Side-chain changes in a minibinder against a bis(5'-nucleosyl)-tetraphosphatase

The starting design was a 64-residue minibinder, modelled with its strands and connecting loops lying against the asymmetrical bis(5'-nucleosyl)-tetraphosphatase from the Patescibacteria group.

Target sequence: MEKEISAGIIIYRKTNKGPKFLLLYHGHNYWNFPKGKLETGQKFIEGGMVQEREKSFHAAIREVREETGLGRNDLKFFGLFRASEQFTFWRQNKKIFKTVIFYLAETPKKDIKLSSEHEGFGWFSYKEAVKTLGNRKGNQIVLKQAFDALQKPIGAIVGKRTVC

Starting design: QYKITIDSEPISEDENGKYTVYLVTVLDEDYDEIATFYMVIYKDGGKIYIYFFDENANLLAEIQ

In silico complex, binder last:
């Protein structure tokens, strides 16, 4: 079974009514988080060239920039979060095992510069995003993990360790 | 043989400089990520504390 890895970012905006999450529209009632495949490149080391797979964090930032126009400086990452979803699908008579890794980040920017692949975007509350994702359980699980993480910010977690 | 890498730039920082979070990645021979941890440097009262957390914010180790 062939393996494929993608990385993306669950992006949210803070609002006075709670976090709003970015979903991109692919058409045909298909919404998803911004994401894309990890790349493989060549690296020169002592003794010759080796193949090096792109780190998932760097891939996530690159793909988000390509799909939304948001760069690294537009993103404030939630530090203690990294989630994944896994599924299989068929491509040209081959079964592919897919892993998608997600990081979590806030942006102050409401405006998104979509790539030509996407037909639209929206900012959704948690409940709206769950509904918009429909029966896509993997995406809903990762979104729930992100929403739950936002209820316990790093300052609260680390602050507990220093009491006593 | 596995490699441990830490990005030179933190993934997250506290606005007041109380803590800084670094992504720590364990790579296999093919440079695939096989494990990921977070190193948190926390400053309080002139002391420095170092914590390691997993991807779900569970404490793995504490120094000082």
């Amino acid at each position: 079974m062939e393996k494929e890895i993608s990385a993306g970012i669950i992006i949210y905006r803070k609002t006075n009514k709670g976090p709003k999450f970015l979903l991109l529209y692919h058409g045909h009632n298909y919404w998803n988080f911004p994401k894309g495949k990890l790349e493989t490149g060549q690296k020169f080391i002592e003794g010759g060239m080796v193949q090096e797979r792109e780190k998932s964090f760097h891939a996530a930032i690159r793909e988000v920039r390509e799909e939304t126009g948001l760069g690294r400086n537009d993103l404030k990452f939630f530090g203690l979060f990294r989630a994944s979803e896994q599924f299989t699908f068929w491509r040209q008579n081959k079964k592919i095992f897919k892993t998608v890794i997600f990081y979590l980040a806030e942006t102050p920017k409401k405006d998104i510069k979509l790539s030509s692949e996407h037909e639209g975007f929206g900012w959704f509350s948690y409940k709206e995003a769950v509904k918009t994702l429909g029966n896509r359980k993997g995406n809903q699980i990762v979104l729930k993990q992100a929403f739950d993480a936002l209820q316990k910010p790093i300052g609260a977690i680390v602050g507990k360790r220093t009491v006593c | 043989q596995y490699k441990i890498t830490i990005d030179s730039e933190p993934i997250s920082e506290d606005e007041n400089g109380k803590y800084t979070v670094y992504l720590v990645t364990v790579l296999d021979e093919d440079y695939d990520e096989i494990a990921t941890f977070y190193m948190v440097i926390y400053k309080d009262g002139g002391k420095i504390y170092i914590y390691f957390f997993d991807e779900n914010a569970n404490l793995l180790a504490e120094i000082q």

At the heart of the interface, binder V21, Y38, F53 and A57 gathered around the target loop running through G79, L80 and F81, while binder I11 and L23 covered target F57. A polar flank paired binder D32 with target R53, and binder E33 and E55 with target R82. On another flank, binder Y19, Y42, Y51 and L59 met the target's largely helical stretch from I154 to T162. All structures and binding effects here were computed, not measured, and may be mistaken.

The first variant carried L59A, in a binder loop where the leucine rested against target R161. The model suggested that this lowered affinity, so the starting sequence remained the working design. The variant could not be placed reliably on the target, leaving no contacts to interpret. The leucine may have supported the binder's local structure as well as the interface.

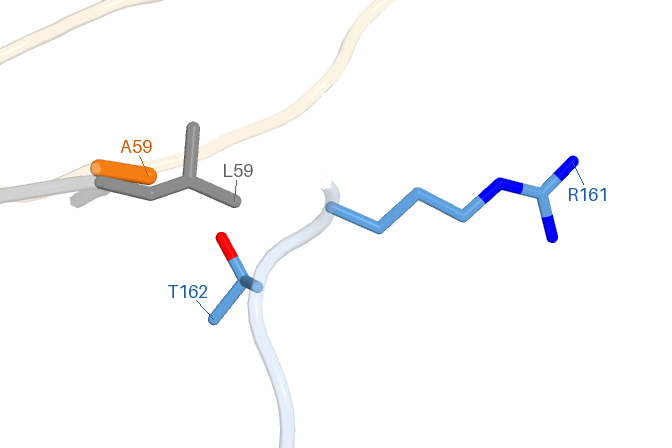
Binder L59A beside target R161 and T162, with the old side chain gray, the new one orange and target residues blue. The close-ups each come from a single predicted structure, whose polar contacts are dashed; the text counts only contacts that most of the models share.

Y42H replaced a tyrosine on the binder's fourth strand that lay against target V158 and T162. This variant was predicted to bind about as strongly as the working design and was not kept. Histidine only grazed V158, but binder Y19 and F53 picked up that valine, perhaps compensating for the smaller ring.

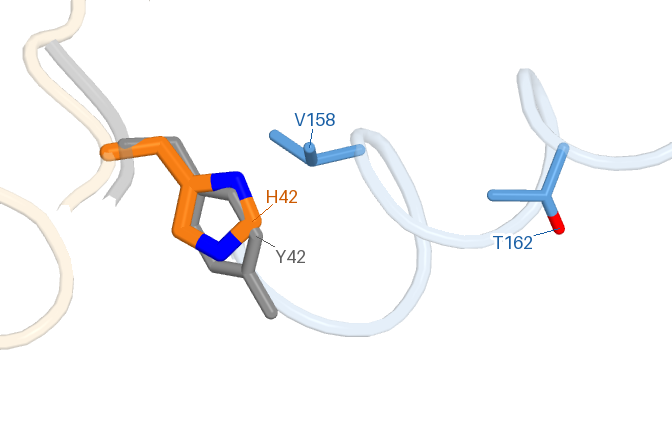
Binder Y42H with target V158 and T162.

E13Q/D44S neutralized binder E13, which skimmed target K76, and binder D44, at the fringe of target T162. Predicted affinity seemed essentially the same, and the working design stood. Neither new residue held a steady contact, although binder Y49 now met T162. The original charges probably contributed little.

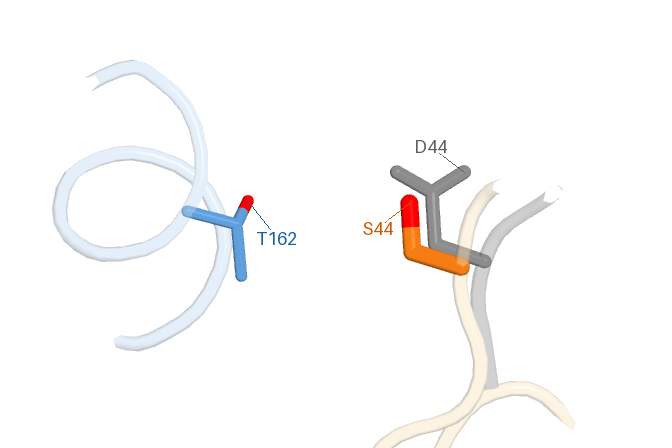
Binder D44S with target T162.

V21I added a methyl group to a third-strand residue that sat on target G79. Relative to the working design, it strengthened the modelled association and was carried forward. Isoleucine reached target L80 as well as G79, and binder Y19, V40 and F53 closed onto target V158. Fuller nonpolar packing apparently outweighed the loss of binder T5's hydrogen bond to target K55 and binder L59's contact with target R161.

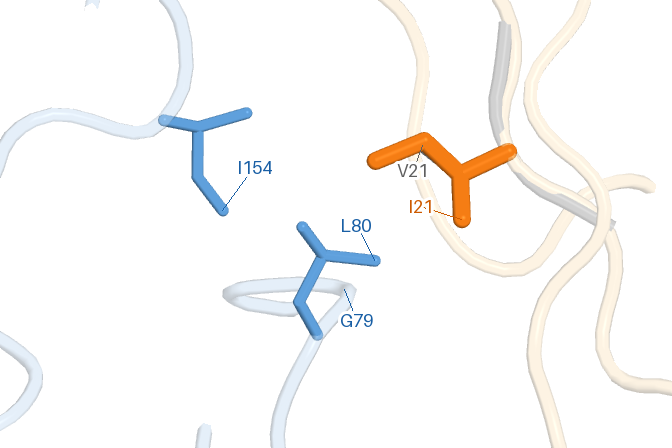
Binder V21I with target G79, L80 and I154.

Next came S12I/E33Y. Binder S12 had hydrogen-bonded to the backbone of target F77, while binder E33 bonded to the side chain and backbone of target S56 and formed a salt bridge with target R82. The calculation placed this variant far below the working design, and it was dropped. No dependable pose emerged. Isoleucine lacks serine's hydroxyl and tyrosine cannot mimic a carboxylate, so lost polar anchoring is a plausible cause, though neither change was tested alone.

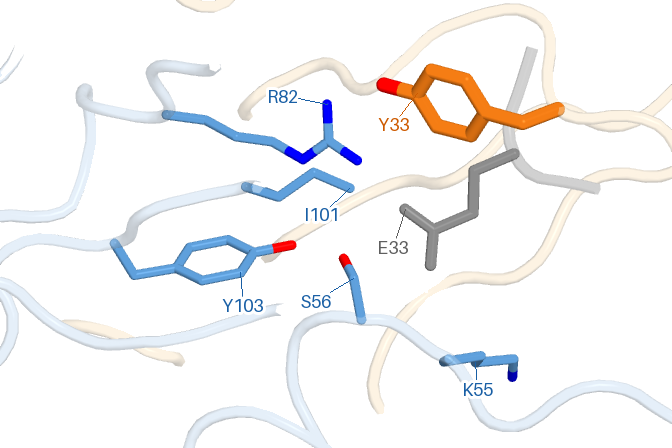
Binder E33Y, with the variant laid onto the earlier design's pose, near target K55, S56, R82, I101 and Y103.

T36D put an acid on the fourth strand, where threonine leaned on target R82. Introducing it decreased predicted affinity, so threonine stayed. The aspartate did form a salt bridge with R82, binder T5 traded packing on target K55 for a hydrogen bond, and binder Y31 reached target V50. These contacts do not explain the decline. Aspartate is a poor strand former, however, and R82 already had acidic partners that might repel another.

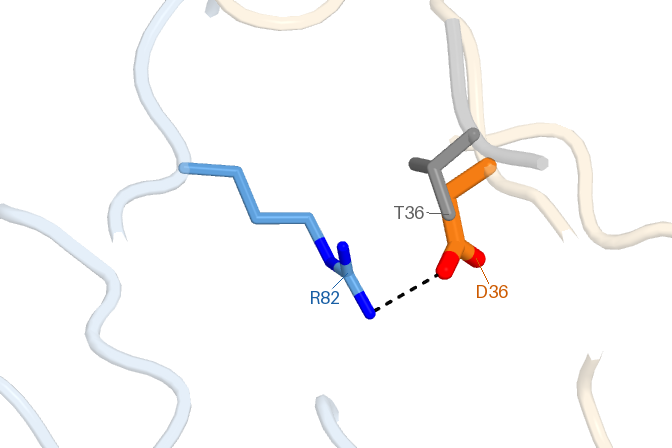
Binder T36D with target R82.

V40L lengthened a fourth-strand side chain in contact with target V158. The model pointed to lower affinity, and valine was retained. Leucine still met V158, and binder T5 regained its hydrogen bond to target K55, but binder Y19 and F53 came off V158 and binder A57 left target I157. The longer residue may have propped its neighbours away from the helix.

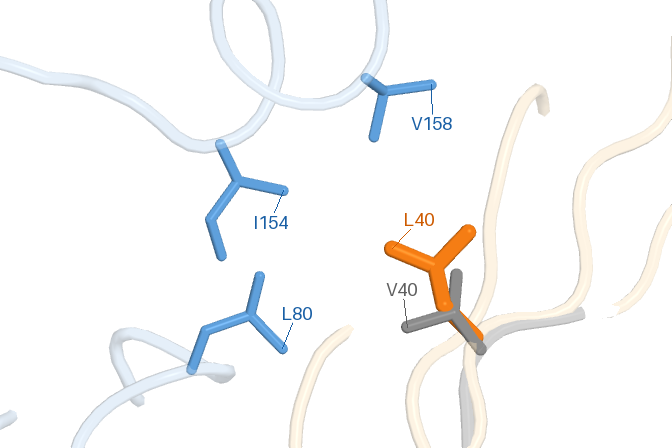
Binder V40L with target L80, I154 and V158.

Y38F removed the hydroxyl from a fourth-strand tyrosine that covered target G79 and L80 and hydrogen-bonded to the backbone of target F81. This variant was predicted to bind more strongly and became the working design. Phenylalanine gave up the hydrogen bond and lay across G79, L80 and F81, while binder F53 lost touch with target V158. Presumably that bond had not repaid the cost of stripping water from the hydroxyl.

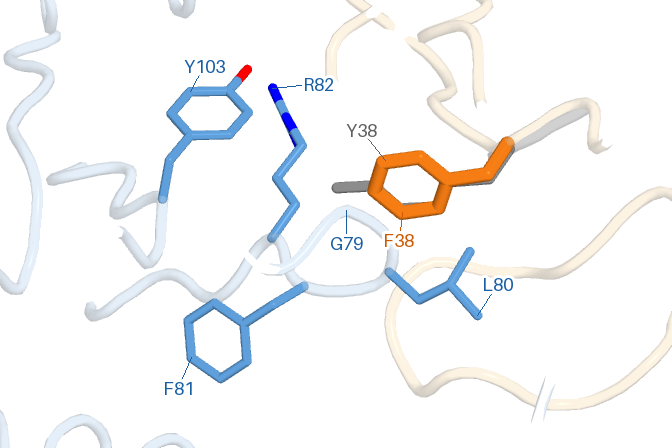
Binder Y38F with target G79, L80, F81, R82 and Y103.

Y31D/Y51L replaced a loop tyrosine resting on target E52 and a fifth-strand tyrosine that only brushed target V158 and K160. Computed affinity appeared higher, and both changes were kept. Binder L51 settled against target V158 and R161, whereas binder D31 scarcely reached target E52 and R53. A salt bridge between binder D7 and target K55 disappeared. The leucine's closer fit and the added negative charge near R53 could each have helped, but the pair does not separate them.

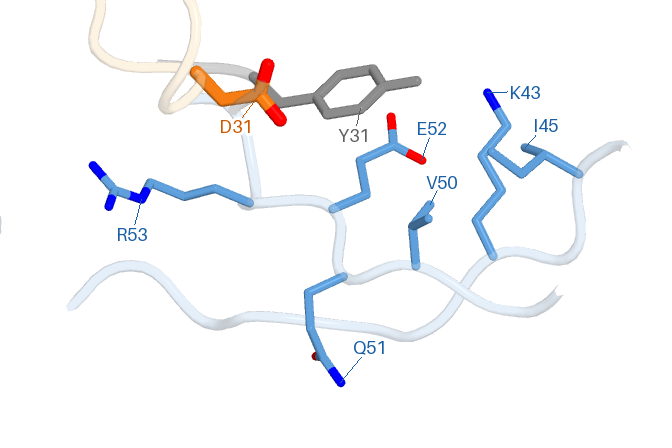
Binder Y31D with nearby target residues, including V50, Q51, E52 and R53.

I21L/E62D moved the branch point of the isoleucine over target G79 and L80 and shortened a sixth-strand glutamate in marginal contact with target R161. Relative to the working design, the pair greatly weakened the predicted association and was discarded. Binder L21 kept G79 but lost L80, and binder D62 remained marginal. Binder I11 also left target F77, binder F38 left G79, and binder E15 lost a salt bridge to target K76. The altered branching may have unsettled the central packing, although a contribution from E62D cannot be excluded.

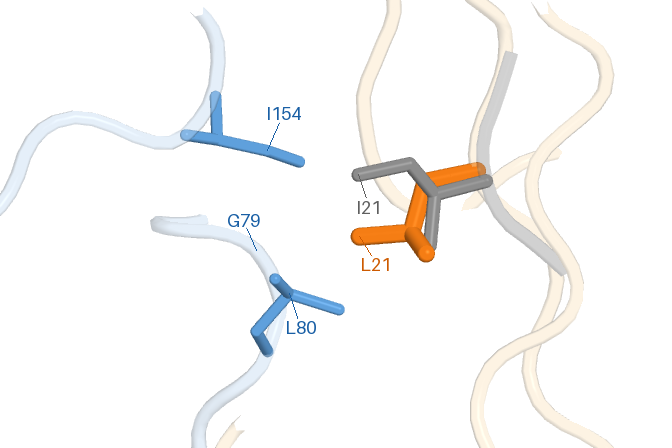
Binder I21L with target G79, L80 and I154.

A57Y placed a large ring in a binder loop where alanine touched target L80. The prediction put it below the working design, which kept its alanine. Tyrosine reached target F78 and I157 in addition to L80, so the contacts alone give no reason for the drop. Accommodating the ring may have strained the loop.

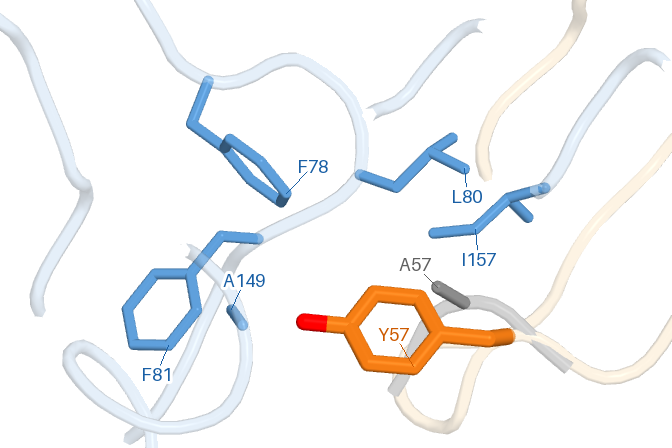
Binder A57Y with target F78, L80, F81, A149 and I157.

I34V trimmed a fourth-strand residue that had no lasting contact with the target. The change left expected affinity about where it was and was not adopted. Valine made no steady contact either, which probably explains the indifference.

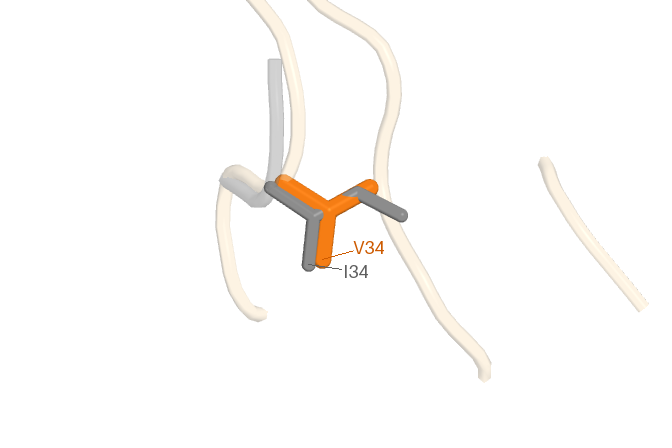
Binder I34V, with no target residue close enough to be drawn.

D31S exchanged the loop aspartate at the edge of target E52 and R53 for a small neutral residue. The model suggested much the same affinity, and aspartate stayed. Serine nestled closer to both target residues without evident benefit, implying that neither negative charge nor snug packing mattered much here.

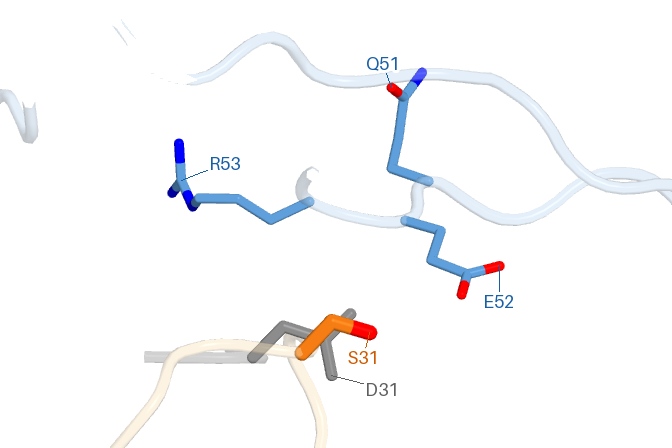
Binder D31S with target Q51, E52 and R53.

Y42I revisited the fourth-strand tyrosine, which by now lay against target V158, G159 and R161. This variant was computed to bind about as strongly as the working design and was set aside. Isoleucine kept V158 and R161 but not G159, and binder L59 slipped off R161. An aromatic ring seemed unnecessary at this position.

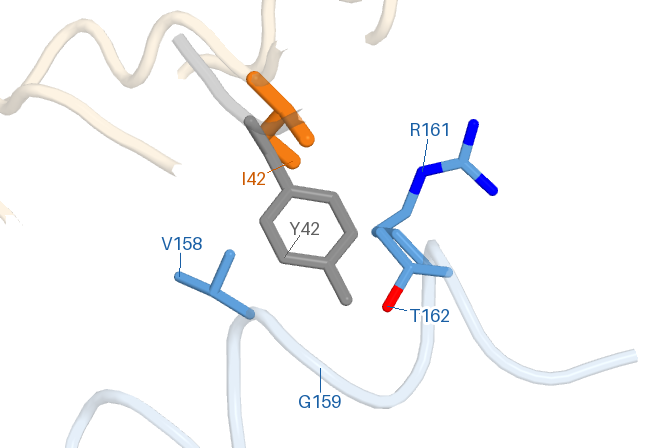
Binder Y42I with target V158, G159, R161 and T162.

F38W enlarged the binder ring spanning target G79, L80 and F81. Predicted affinity came out lower, so phenylalanine remained. Tryptophan held L80 and F81 but lost G79. Taken with the earlier tyrosine, this suggests a site best matched by a plain phenyl ring, without extra bulk or a polar group.

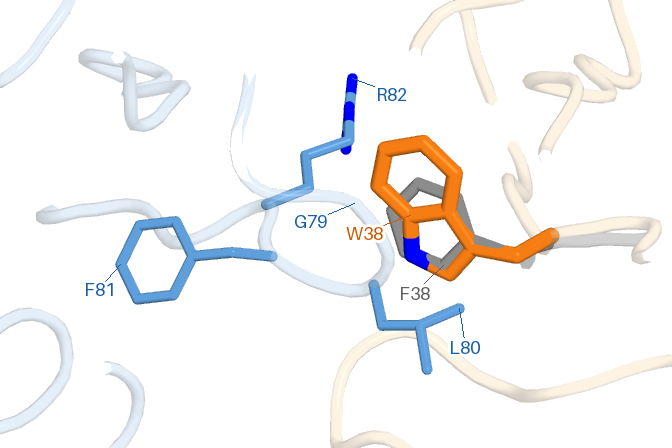
Binder F38W with target G79, L80, F81 and R82.

K3R/T25F altered residues on the binder's first and third strands, neither in steady contact with the target. Compared with the working design, the pair strengthened the modelled association, and both changes went forward. Binder F25 lay against target K55, while binder R3 still had no stable partner. Binder T5 left K55, binder D7 met and hydrogen-bonded to target H58, and binder I11 reached target Y103. A ring along the lysine's hydrocarbon stem is a plausible explanation, but T25F was not tested alone and the arginine could have acted indirectly.

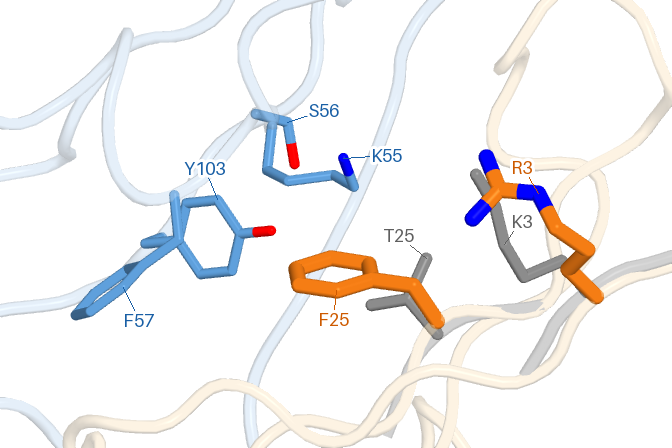
Binder T25F and K3R with target K55, S56, F57 and Y103.

Y42Q substituted a flexible amide for the tyrosine, whose contact was now with target V158. The calculation placed it about level with the working design, which was left unchanged. Glutamine retained V158 and added a hydrogen bond to target R161. As with histidine and isoleucine, the position appeared tolerant, perhaps because it lay at the rim, where water competes for such bonds.

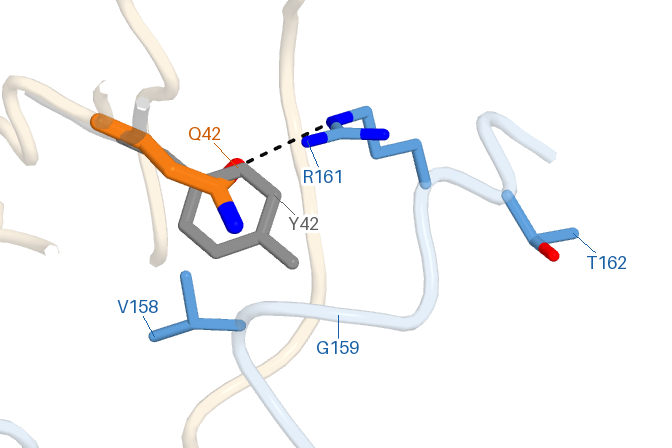
Binder Y42Q with target V158, G159, R161 and T162.

The best design overall carried K3R/V21I/T25F/Y31D/Y38F/Y51L. It was predicted to bind far better than the starting design, with a confidently modelled interface.

Final design: QYRITIDSEPISEDENGKYTIYLVFVLDEDDDEIATFFMVIYKDGGKIYILFFDENANLLAEIQ

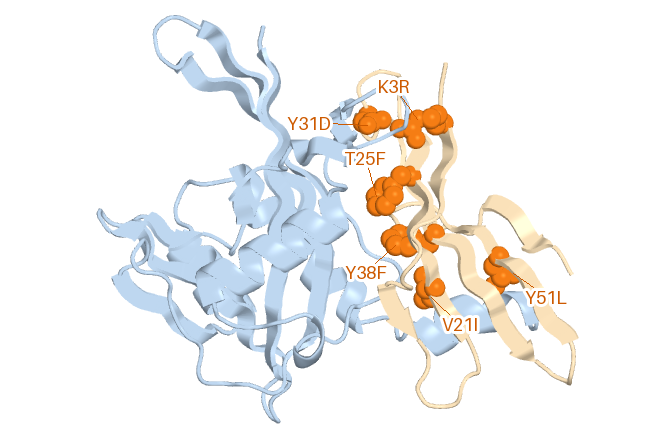
The whole final complex, with the target pale blue, the binder pale orange and the side chains that differ from the start as orange spheres.

Against this target, the predictions favor closely fitted nonpolar side chains over the target's G79 to F81 loop and the nearby helix. The clearest preferences are isoleucine at binder position 21 and phenylalanine at 38, with valine preferred to leucine at 40, alanine to tyrosine at 57, and leucine to alanine at 59. Binder F53 bridges target L80 and the helix, and binder I11 and L23 cover target F57 and Y103. Binder F25 and L51, against target K55 and R161 respectively, also belong to the favored design, though each arrived with another change.

Around that core, the predictions favor keeping the polar anchors: binder S12 on the backbone of target F77, binder E33 on target S56 and R82, and the unvaried acids, binder D32 and E55, facing target R53 and R82. Binder positions 31, 34 and 42 allow some latitude. The models argue against extra bulk at binder positions 38, 40 and 57, aspartate at 36, replacing S12 and E33 together with larger, less polar residues, and, less certainly, leucine at 21. A new contact or salt bridge was not enough on its own to improve predicted binding, and the fit of the surrounding residues appeared to matter more.